# Mutating an antibody against ketohydroxyglutarate aldolase

How does a binder cover exposed hydrocarbon without stranding the charges beside it? This site on bacterial ketohydroxyglutarate aldolase mixes both across helices, strands and loops. Every structure and outcome here is predicted, and none is measured.

Target sequence: MACVRKWIVTTAPDRPLSEIIGDLTAAGFMIDTILEELGIVTGEAGDDTAQRLREIPGVTDVSADYSVDIGPPDSPETW

Starting antibody Fv: VH: QVQLQESGAEVMKPGASVKISCKATGYTFSNNQIEWMKQRPGGGLEYIGEIHAHVDFAYYNEKFKGKATFTADTSSNTAYMQLSSLTSEDSAVYYCARLKPRFGYWGQGTTLTVSS VL: DIELTQSPATLSVTPGDSVSLSCRASQSIEENLHWYQQKSHEPPRLLIKYVDELDSGIPSRFSGSGSGTDFTLSINSVETEDFGMYFCGQRIGLPITFGGGTKLEIK

Computed backbone of the complex, before any changes:
């Protein structure tokens, strides 16, 4: 039923990362890794949540992390 | 295995402050998110807020703003919650947790008794 | 804040019975509903995440269903170790909120 997968969130350098982390967390993103020097945040969310993350100011991309998306039985890895 | 160890029970007077610790072990401390919850006797669970130890970020439930303050020491893998201006309404069990869906870990709880 | 209403408040059953526990949200939380078990003098323990995904080590007699605002935890053939409190919790956003709990007790 729920399709939870791993996501890679790319952020813009013109907003403090701590503020973007706050907005991601408030929107329901479950953060795994924060790569501060690259402005990248990885974590887990359902597809609907991931779509909403794209609307957060400072978020430039939200892409499925296919390298670790092998758990959800109802989510094709390639798409 | 991830474990969260909280500091021991506290008995405090009204008006005092207390600091509860939550030490995490069993994982690499690079992206530590610790949630804090309150449970009164016979009551349900209340979310106080959370801290991300590596990115100067804390969120406080509006109900607990001014009551709770979160800090962390990343070198010791320990999160802290300070409760100020204690009243009898603060008497409860306090849990730290890591509620990430794959690793739902909770500390053993810290009982706080504030006697009037 | 999103309210979660659990029912019934108490279930009295005999081991071997099958039961269902209800959790209803005041607004849609999509699939962002999790179930926790709490036994006397213990912290809560995650049972089910995202409505229907059993946490590691949780017996298959536990299952979850629902979406949006109406969610159910089912226990097929209750065992003596299952007695205790059950809470639902949501994290579609902050603040996290929990239901008031359902007590599962021996008849």
């Amino acid at each position: 039923m729920a399709c939870v997968r791993k996501w890679i969130v790319t952020t813009a350098p013109d907003r403090p990362l701590s503020e973007i982390i706050g907005d991601l967390t408030a929107a329901g993103f479950m953060i795994d890794t924060i790569l501060e020097e690259l402005g990248i945040v990885t974590g887990e969310a359902g597809d609907d949540t991931a779509q909403r993350l794209r609307e957060i100011p400072g978020v430039t991309d939200v892409s499925a992390d296919y390298s670790v998306d092998i758990g959800p039985p109802d989510s094709p890895e390639t798409w | 295995q991830v474990q969260l160890q909280e500091s021991g029970a506290e008995v405090m007077k009204p008006g005092a402050s207390v600091k509860i610790s939550c030490k995490a072990t069993g994982y690499t401390f690079s992206n530590n998110q610790i949630e804090w919850m309150k449970q009164r006797p016979g009551g349900g669970l209340e979310y106080i807020g959370e801290i991300h130890a590596h990115v100067d970020f804390a969120y406080y439930n509006e109900k607990f703003k001014g009551k709770a303050t979160f800090t962390a020491d990343t070198s010791s893998n320990t999160a802290y919650m300070q409760l100020s201006s204690l009243t009898s309404e603060d008497s409860a069990v306090y849990y730290c947790a890591r509620l990430k869906p794959r690793f739902g870990y909770w500390g053993q709880g810290t009982t706080l008794t504030v006697s009037s | 804040d999103i309210e979660l209403t659990q029912s019934p408040a108490t279930l009295s059953v005999t081991p071997g019975d099958s039961v269902s526990l209800s959790c209803r949200a005041s607004q849609s939380i999509e699939e962002n509903l999790h179930w926790y078990q709490q036994k006397s003098h213990e912290p809560p323990r995650l049972l089910i995440k995202y409505v229907d995904e059993l946490d590691s080590g949780i017996p298959s007699r536990f299952s979850g269903s629902g979406s949006g605002t109406d969610f159910t935890l089912s226990i097929n053939s209750v065992e003596t170790e299952d007695f205790g409190m059950y809470f639902c919790g949501q994290r579609i956003g902050l603040p996290i909120t929990f239901g008031g709990g359902t007590k599962l007790e021996i008849k």

Numbering is sequential along each chain. Antibody residues are labelled heavy-chain or light-chain; all others belong to the target. Each design is made from, and compared with, the best design so far.

## Heavy-chain F57L and P101V

With F57L in CDR-H2 and P101V in CDR-H3, predicted binding is much weaker. Originally, heavy-chain Phe57 lies against helical Gly22 and Thr25, and heavy-chain Pro101 against Met30 on a strand. Losing a flat ring or proline's rigidity could matter, but the variant has no reliable pose to distinguish them.

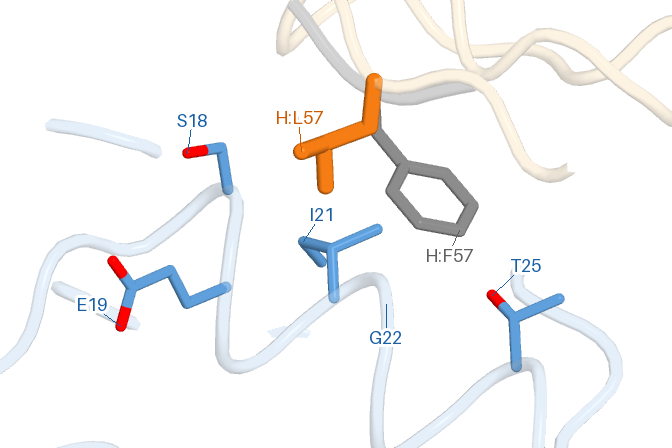
Heavy-chain F57L overlaid on the earlier pose near Gly22 and Thr25, with the old side chain gray, the new orange and target residues blue. Throughout, dashed lines are the polar contacts of just the one model drawn; the text follows the consensus of the predictions, so the two can differ.

## Light-chain E30D

E30D, in CDR-L1, lowers predicted affinity. Light-chain Glu30 forms a salt bridge with Arg52, close to the like-charged Asp48. The shorter aspartate may reach Arg52 less easily, though its placement is uncertain.

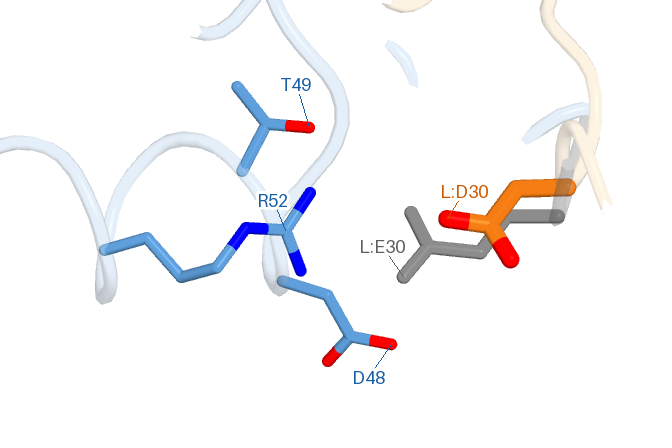
Light-chain E30D with Asp48, Thr49 and Arg52.

## Light-chain R91Q

R91Q, in CDR-L3, underperforms badly in silico. Light-chain Arg91 rests against Met30, and the smaller glutamine may cover less of that nonpolar side chain. No dependable pose emerges.

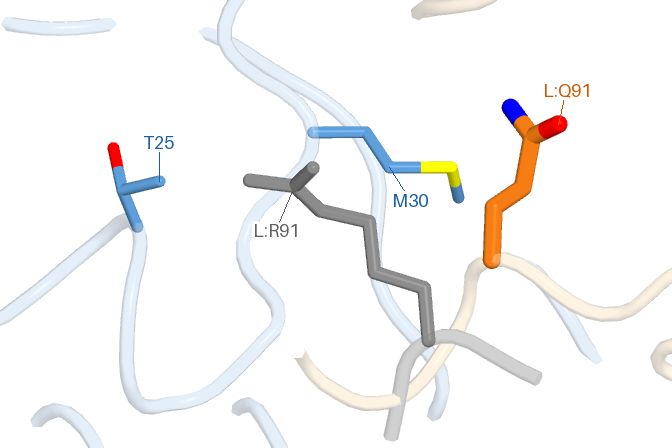
Light-chain R91Q with Thr25 and Met30.

## Light-chain G93S

Predicted affinity falls sharply with G93S in CDR-L3. Light-chain Gly93 only grazes Ala26 and Gly28. Serine might crowd them or disfavor a backbone shape open to glycine, but the pose is too uncertain to tell.

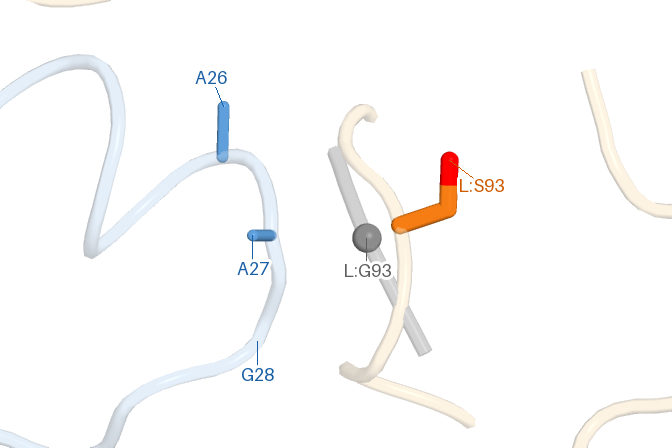
Light-chain G93S overlaid on the earlier pose near Ala26, Ala27 and Gly28.

## Heavy-chain R102F and light-chain D52E

Combining R102F in CDR-H3 with D52E in CDR-L2 leaves predicted binding essentially unchanged. Heavy-chain Arg102 pairs with Glu44 but sits near positive Lys6. Phenylalanine instead meets Met30, which heavy-chain Pro101 no longer contacts, so gains and losses may cancel. Light-chain residue 52 skims Met1 either way. Neither mutation is kept.

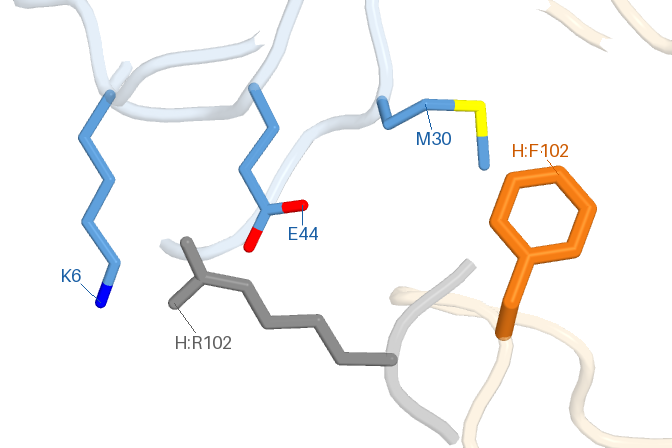
Heavy-chain R102F with Lys6, Met30 and Glu44.

## Heavy-chain R102D and light-chain E30H

Predicted binding is greatly reduced by R102D and E30H together. The original residues form salt bridges with Glu44 and Arg52, respectively. Aspartate would repel Glu44, and histidine offers Arg52 no negative charge. Either could contribute, and the model cannot place the variant confidently.

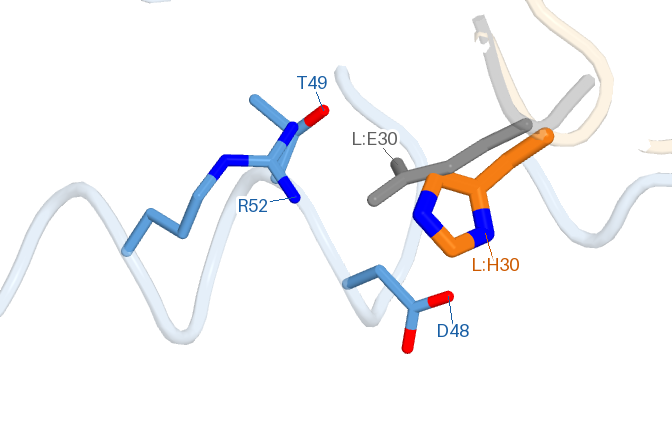
Light-chain E30H overlaid on the earlier pose near Asp48, Thr49 and Arg52.

## Heavy-chain F57Q

F57Q alone makes predicted binding far weaker. No trustworthy pose results, but a flexible amide is plausibly a poor substitute for a ring lying over Gly22, where the lack of a side chain exposes the helix backbone.

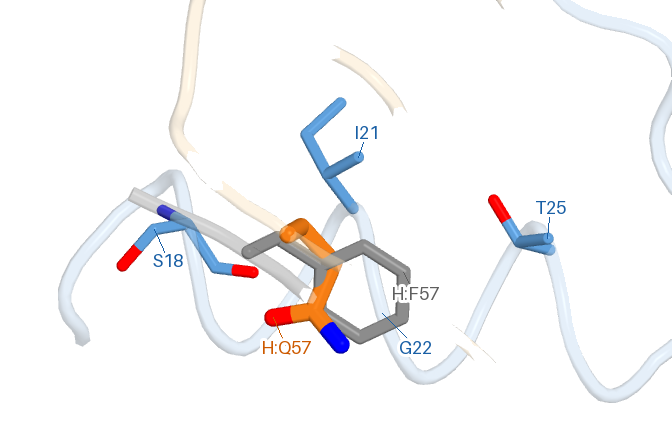
Heavy-chain F57Q with Ile21, Gly22 and Thr25.

## Heavy-chain F29Y and F57Y

With F29Y in CDR-H1 and F57Y, predicted binding is improved, and both mutations carry forward. Heavy-chain Tyr57 preserves the ring contact with Gly22 and Thr25, while heavy-chain residue 29 has no persistent target contact before or after. Light-chain Leu94 loses a backbone hydrogen bond to Ala26. These contacts do not explain the gain, and neither mutation can be credited alone.

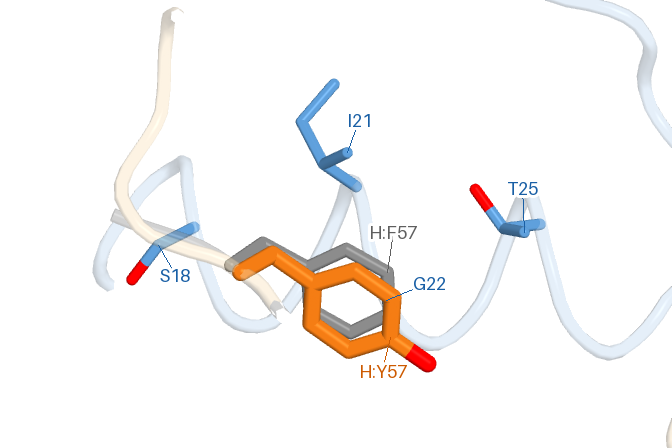
Heavy-chain F57Y with Ile21, Gly22 and Thr25.

## Heavy-chain L99R

L99R, in CDR-H3, underperforms in silico. Where leucine brushes Met30, arginine presses against it and hydrogen-bonds to the Ile31 backbone. However, the pose shifts: heavy-chain Lys100 loses its salt bridge with Asp32, and heavy-chain Pro101 leaves Met30. The new contacts may not repay such losses.

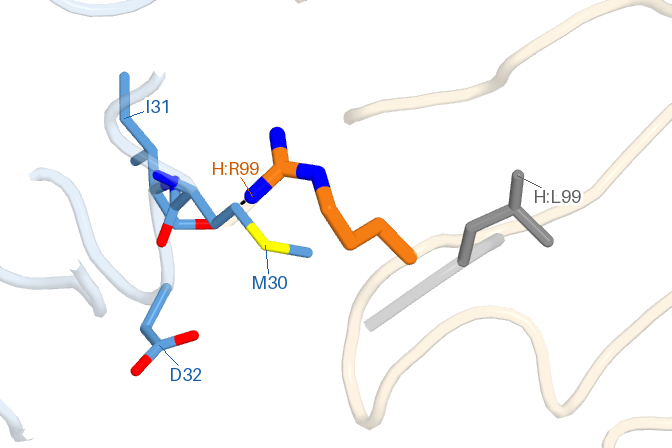
Heavy-chain L99R near Met30, Ile31 and Asp32, with the old binder overlaid on the new pose.

## Heavy-chain H52Y

Predicted affinity holds about steady with H52Y in CDR-H2, which is not kept. Histidine here contacts Thr25, and the larger tyrosine also reaches Ile21 and Ile31. The wider nonpolar contact brings no evident benefit.

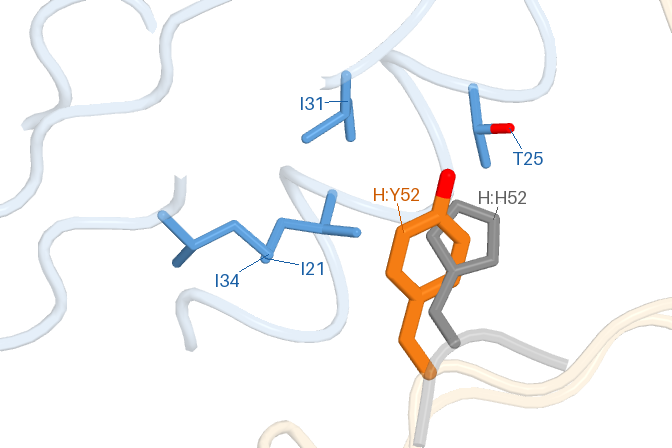
Heavy-chain H52Y with Ile21, Thr25, Ile31 and Ile34.

## Light-chain R91Y

R91Y outperforms the best design so far in silico and replaces it. Both side chains contact Met30, but an aromatic face may suit methionine's polarizable sulfur better. The pose also shifts, bringing heavy-chain His52 against Ile31 and Ile34 and heavy-chain Val55 against Glu36, while heavy-chain Lys100 loses its salt bridge with Asp32. The gain may therefore extend beyond the ring itself.

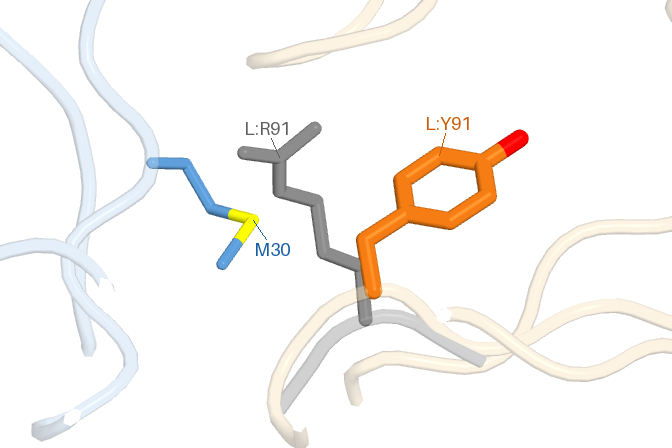
Light-chain R91Y near Met30, with the old binder overlaid on the new pose.

## Light-chain I29V

I29V, in CDR-L1, makes no clear difference to predicted binding and is dropped. Neither side chain holds a target contact. In a shifted pose, heavy-chain Arg102 trades Glu44 for Asp32 as its salt-bridge partner, perhaps an even exchange.

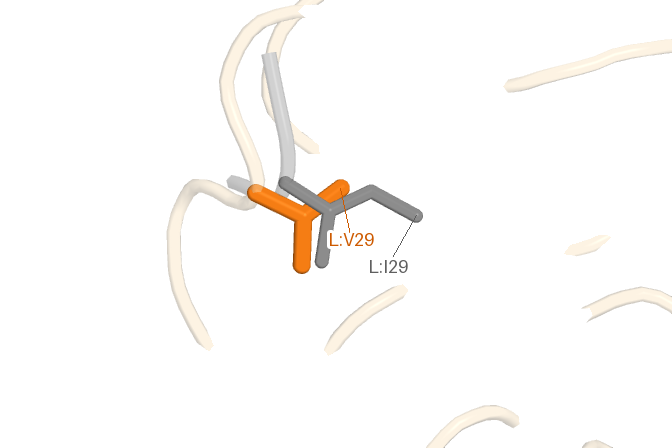
Light-chain I29V, with no target residue close enough to draw.

## Light-chain N32G and I92E

Predicted affinity falls with N32G in CDR-L1 and I92E in CDR-L3. Glycine gives up asparagine's light touch on Met30, and glutamate hardly reaches Gly28, against which isoleucine sits. Light-chain Glu30 gains a hydrogen bond to Thr49 but approaches Asp48. Poorer packing or added negative charge could be responsible; the mutations are not separated.

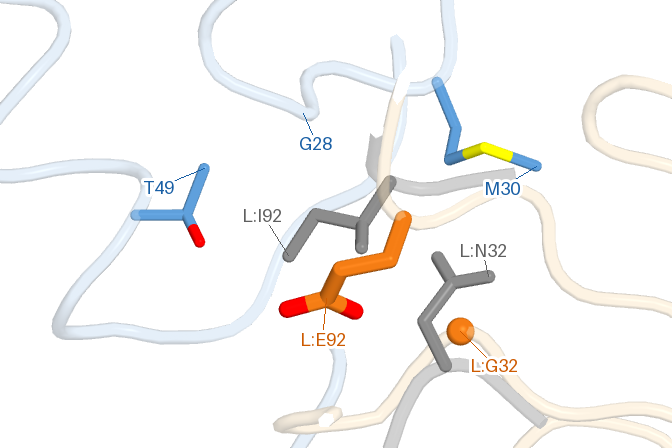
Light-chain I92E and N32G with Gly28, Met30 and Thr49.

## Light-chain Y91N

Y91N reduces predicted binding. Asparagine scarcely reaches Met30, and heavy-chain Val55 loses contact with Glu36. Like the earlier glutamine, this amide seems too small to cover the methionine well.

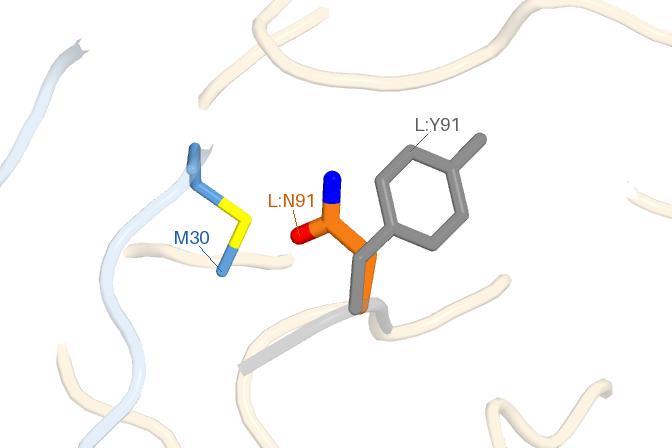
Light-chain Y91N with Met30.

## Heavy-chain N31H

N31H, in CDR-H1, performs about the same in silico and is not adopted. A hydrogen bond to the Asp32 backbone gives way to ring contact with Trp79, apparently of similar value.

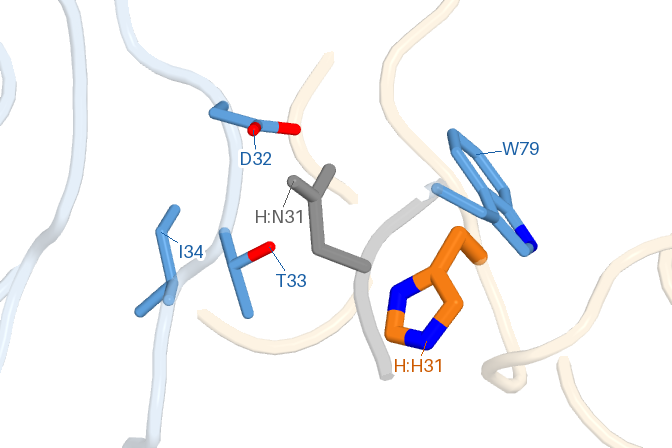
Heavy-chain N31H with Asp32, Ile34 and Trp79.

## Heavy-chain F103I

Predicted binding is weaker with F103I in CDR-H3. Phenylalanine only brushes Asp32, and isoleucine makes no lasting contact. Heavy-chain Val55 also leaves Glu36, and light-chain Glu30 nears Asp48. So marginal a direct contact suggests that the ring mainly supports the antibody's own structure.

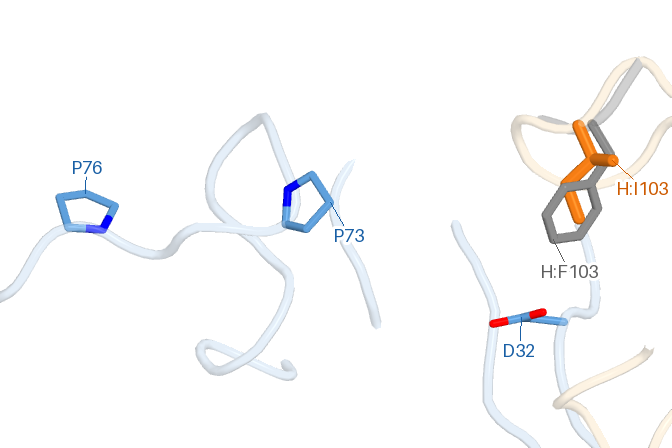
Heavy-chain F103I with Asp32, Pro73 and Pro76.

## Light-chain I92Q

Predicted affinity rises with I92Q, giving a new best design so far. Isoleucine's contact with Gly28 is replaced by hydrogen bonds to Thr49 and the Ala27 backbone. Unlike the glutamate tried here, glutamine is neutral and can donate hydrogen bonds, which probably suits this polar edge. Light-chain Glu30 also bonds to Thr49, despite nearing Asp48, and light-chain Tyr50 gains contact with Glu44.

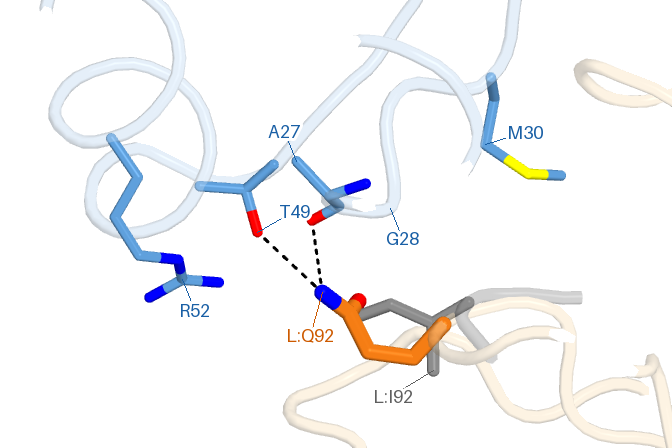
Light-chain I92Q with Ala27, Gly28 and Thr49.

## Light-chain Y91N in the Gln92 background

This time Y91N makes predicted binding much weaker. Asparagine still contacts Met30, but light-chain Gln92 loses its hydrogen bond to Ala27. The tyrosine may thus both cover the methionine and help position its neighbor.

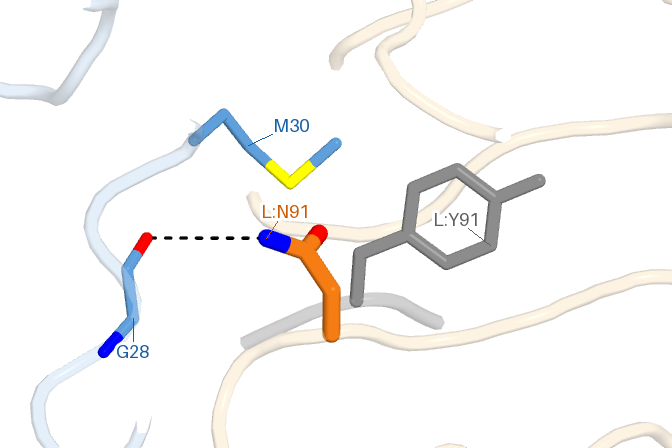
Light-chain Y91N with Gly28 and Met30.

## What this target asks of a binder

The best design overall carries heavy-chain F29Y and F57Y with light-chain R91Y and I92Q. Its predicted binding is much stronger than the starting antibody's, and its interface is modelled with confidence.

Final sequence: VH: QVQLQESGAEVMKPGASVKISCKATGYTYSNNQIEWMKQRPGGGLEYIGEIHAHVDYAYYNEKFKGKATFTADTSSNTAYMQLSSLTSEDSAVYYCARLKPRFGYWGQGTTLTVSS VL: DIELTQSPATLSVTPGDSVSLSCRASQSIEENLHWYQQKSHEPPRLLIKYVDELDSGIPSRFSGSGSGTDFTLSINSVETEDFGMYFCGQYQGLPITFGGGTKLEIK

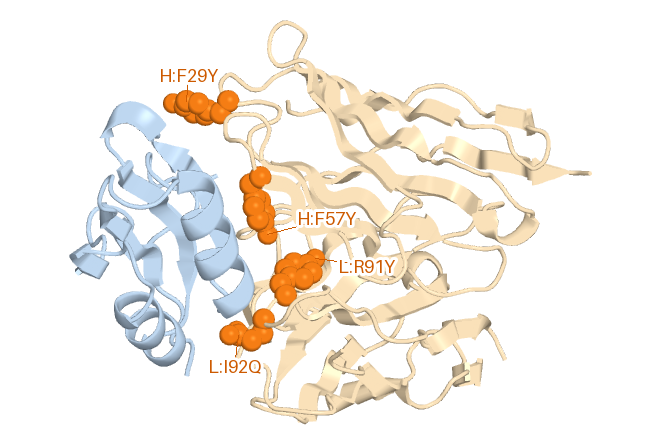
The final complex, with the target pale blue, the binder pale orange and the mutated side chains as orange spheres.

The predictions favor aromatic rings at two places: heavy-chain position 57 against Ile21 and Gly22, and light-chain position 91 against Met30. Heavy-chain Lys100 and Pro101 and light-chain Asn32 also surround that methionine. Further nonpolar contact comes from heavy-chain His52 and Val55 on Ile34, and light-chain Leu94 on Thr25 and Ala26.

At the polar edges, they favor a neutral hydrogen-bond donor at light-chain position 92 and glutamate's reach at light-chain position 30, facing Arg52. Heavy-chain Arg98 pairs with Asp32 and heavy-chain Arg102 with Glu44, although the latter bridge appears replaceable.

They disfavor amides in place of either ring, serine at light-chain Gly93, arginine at heavy-chain Leu99 and isoleucine at heavy-chain Phe103. Even residues that hardly meet the target can matter to predicted binding.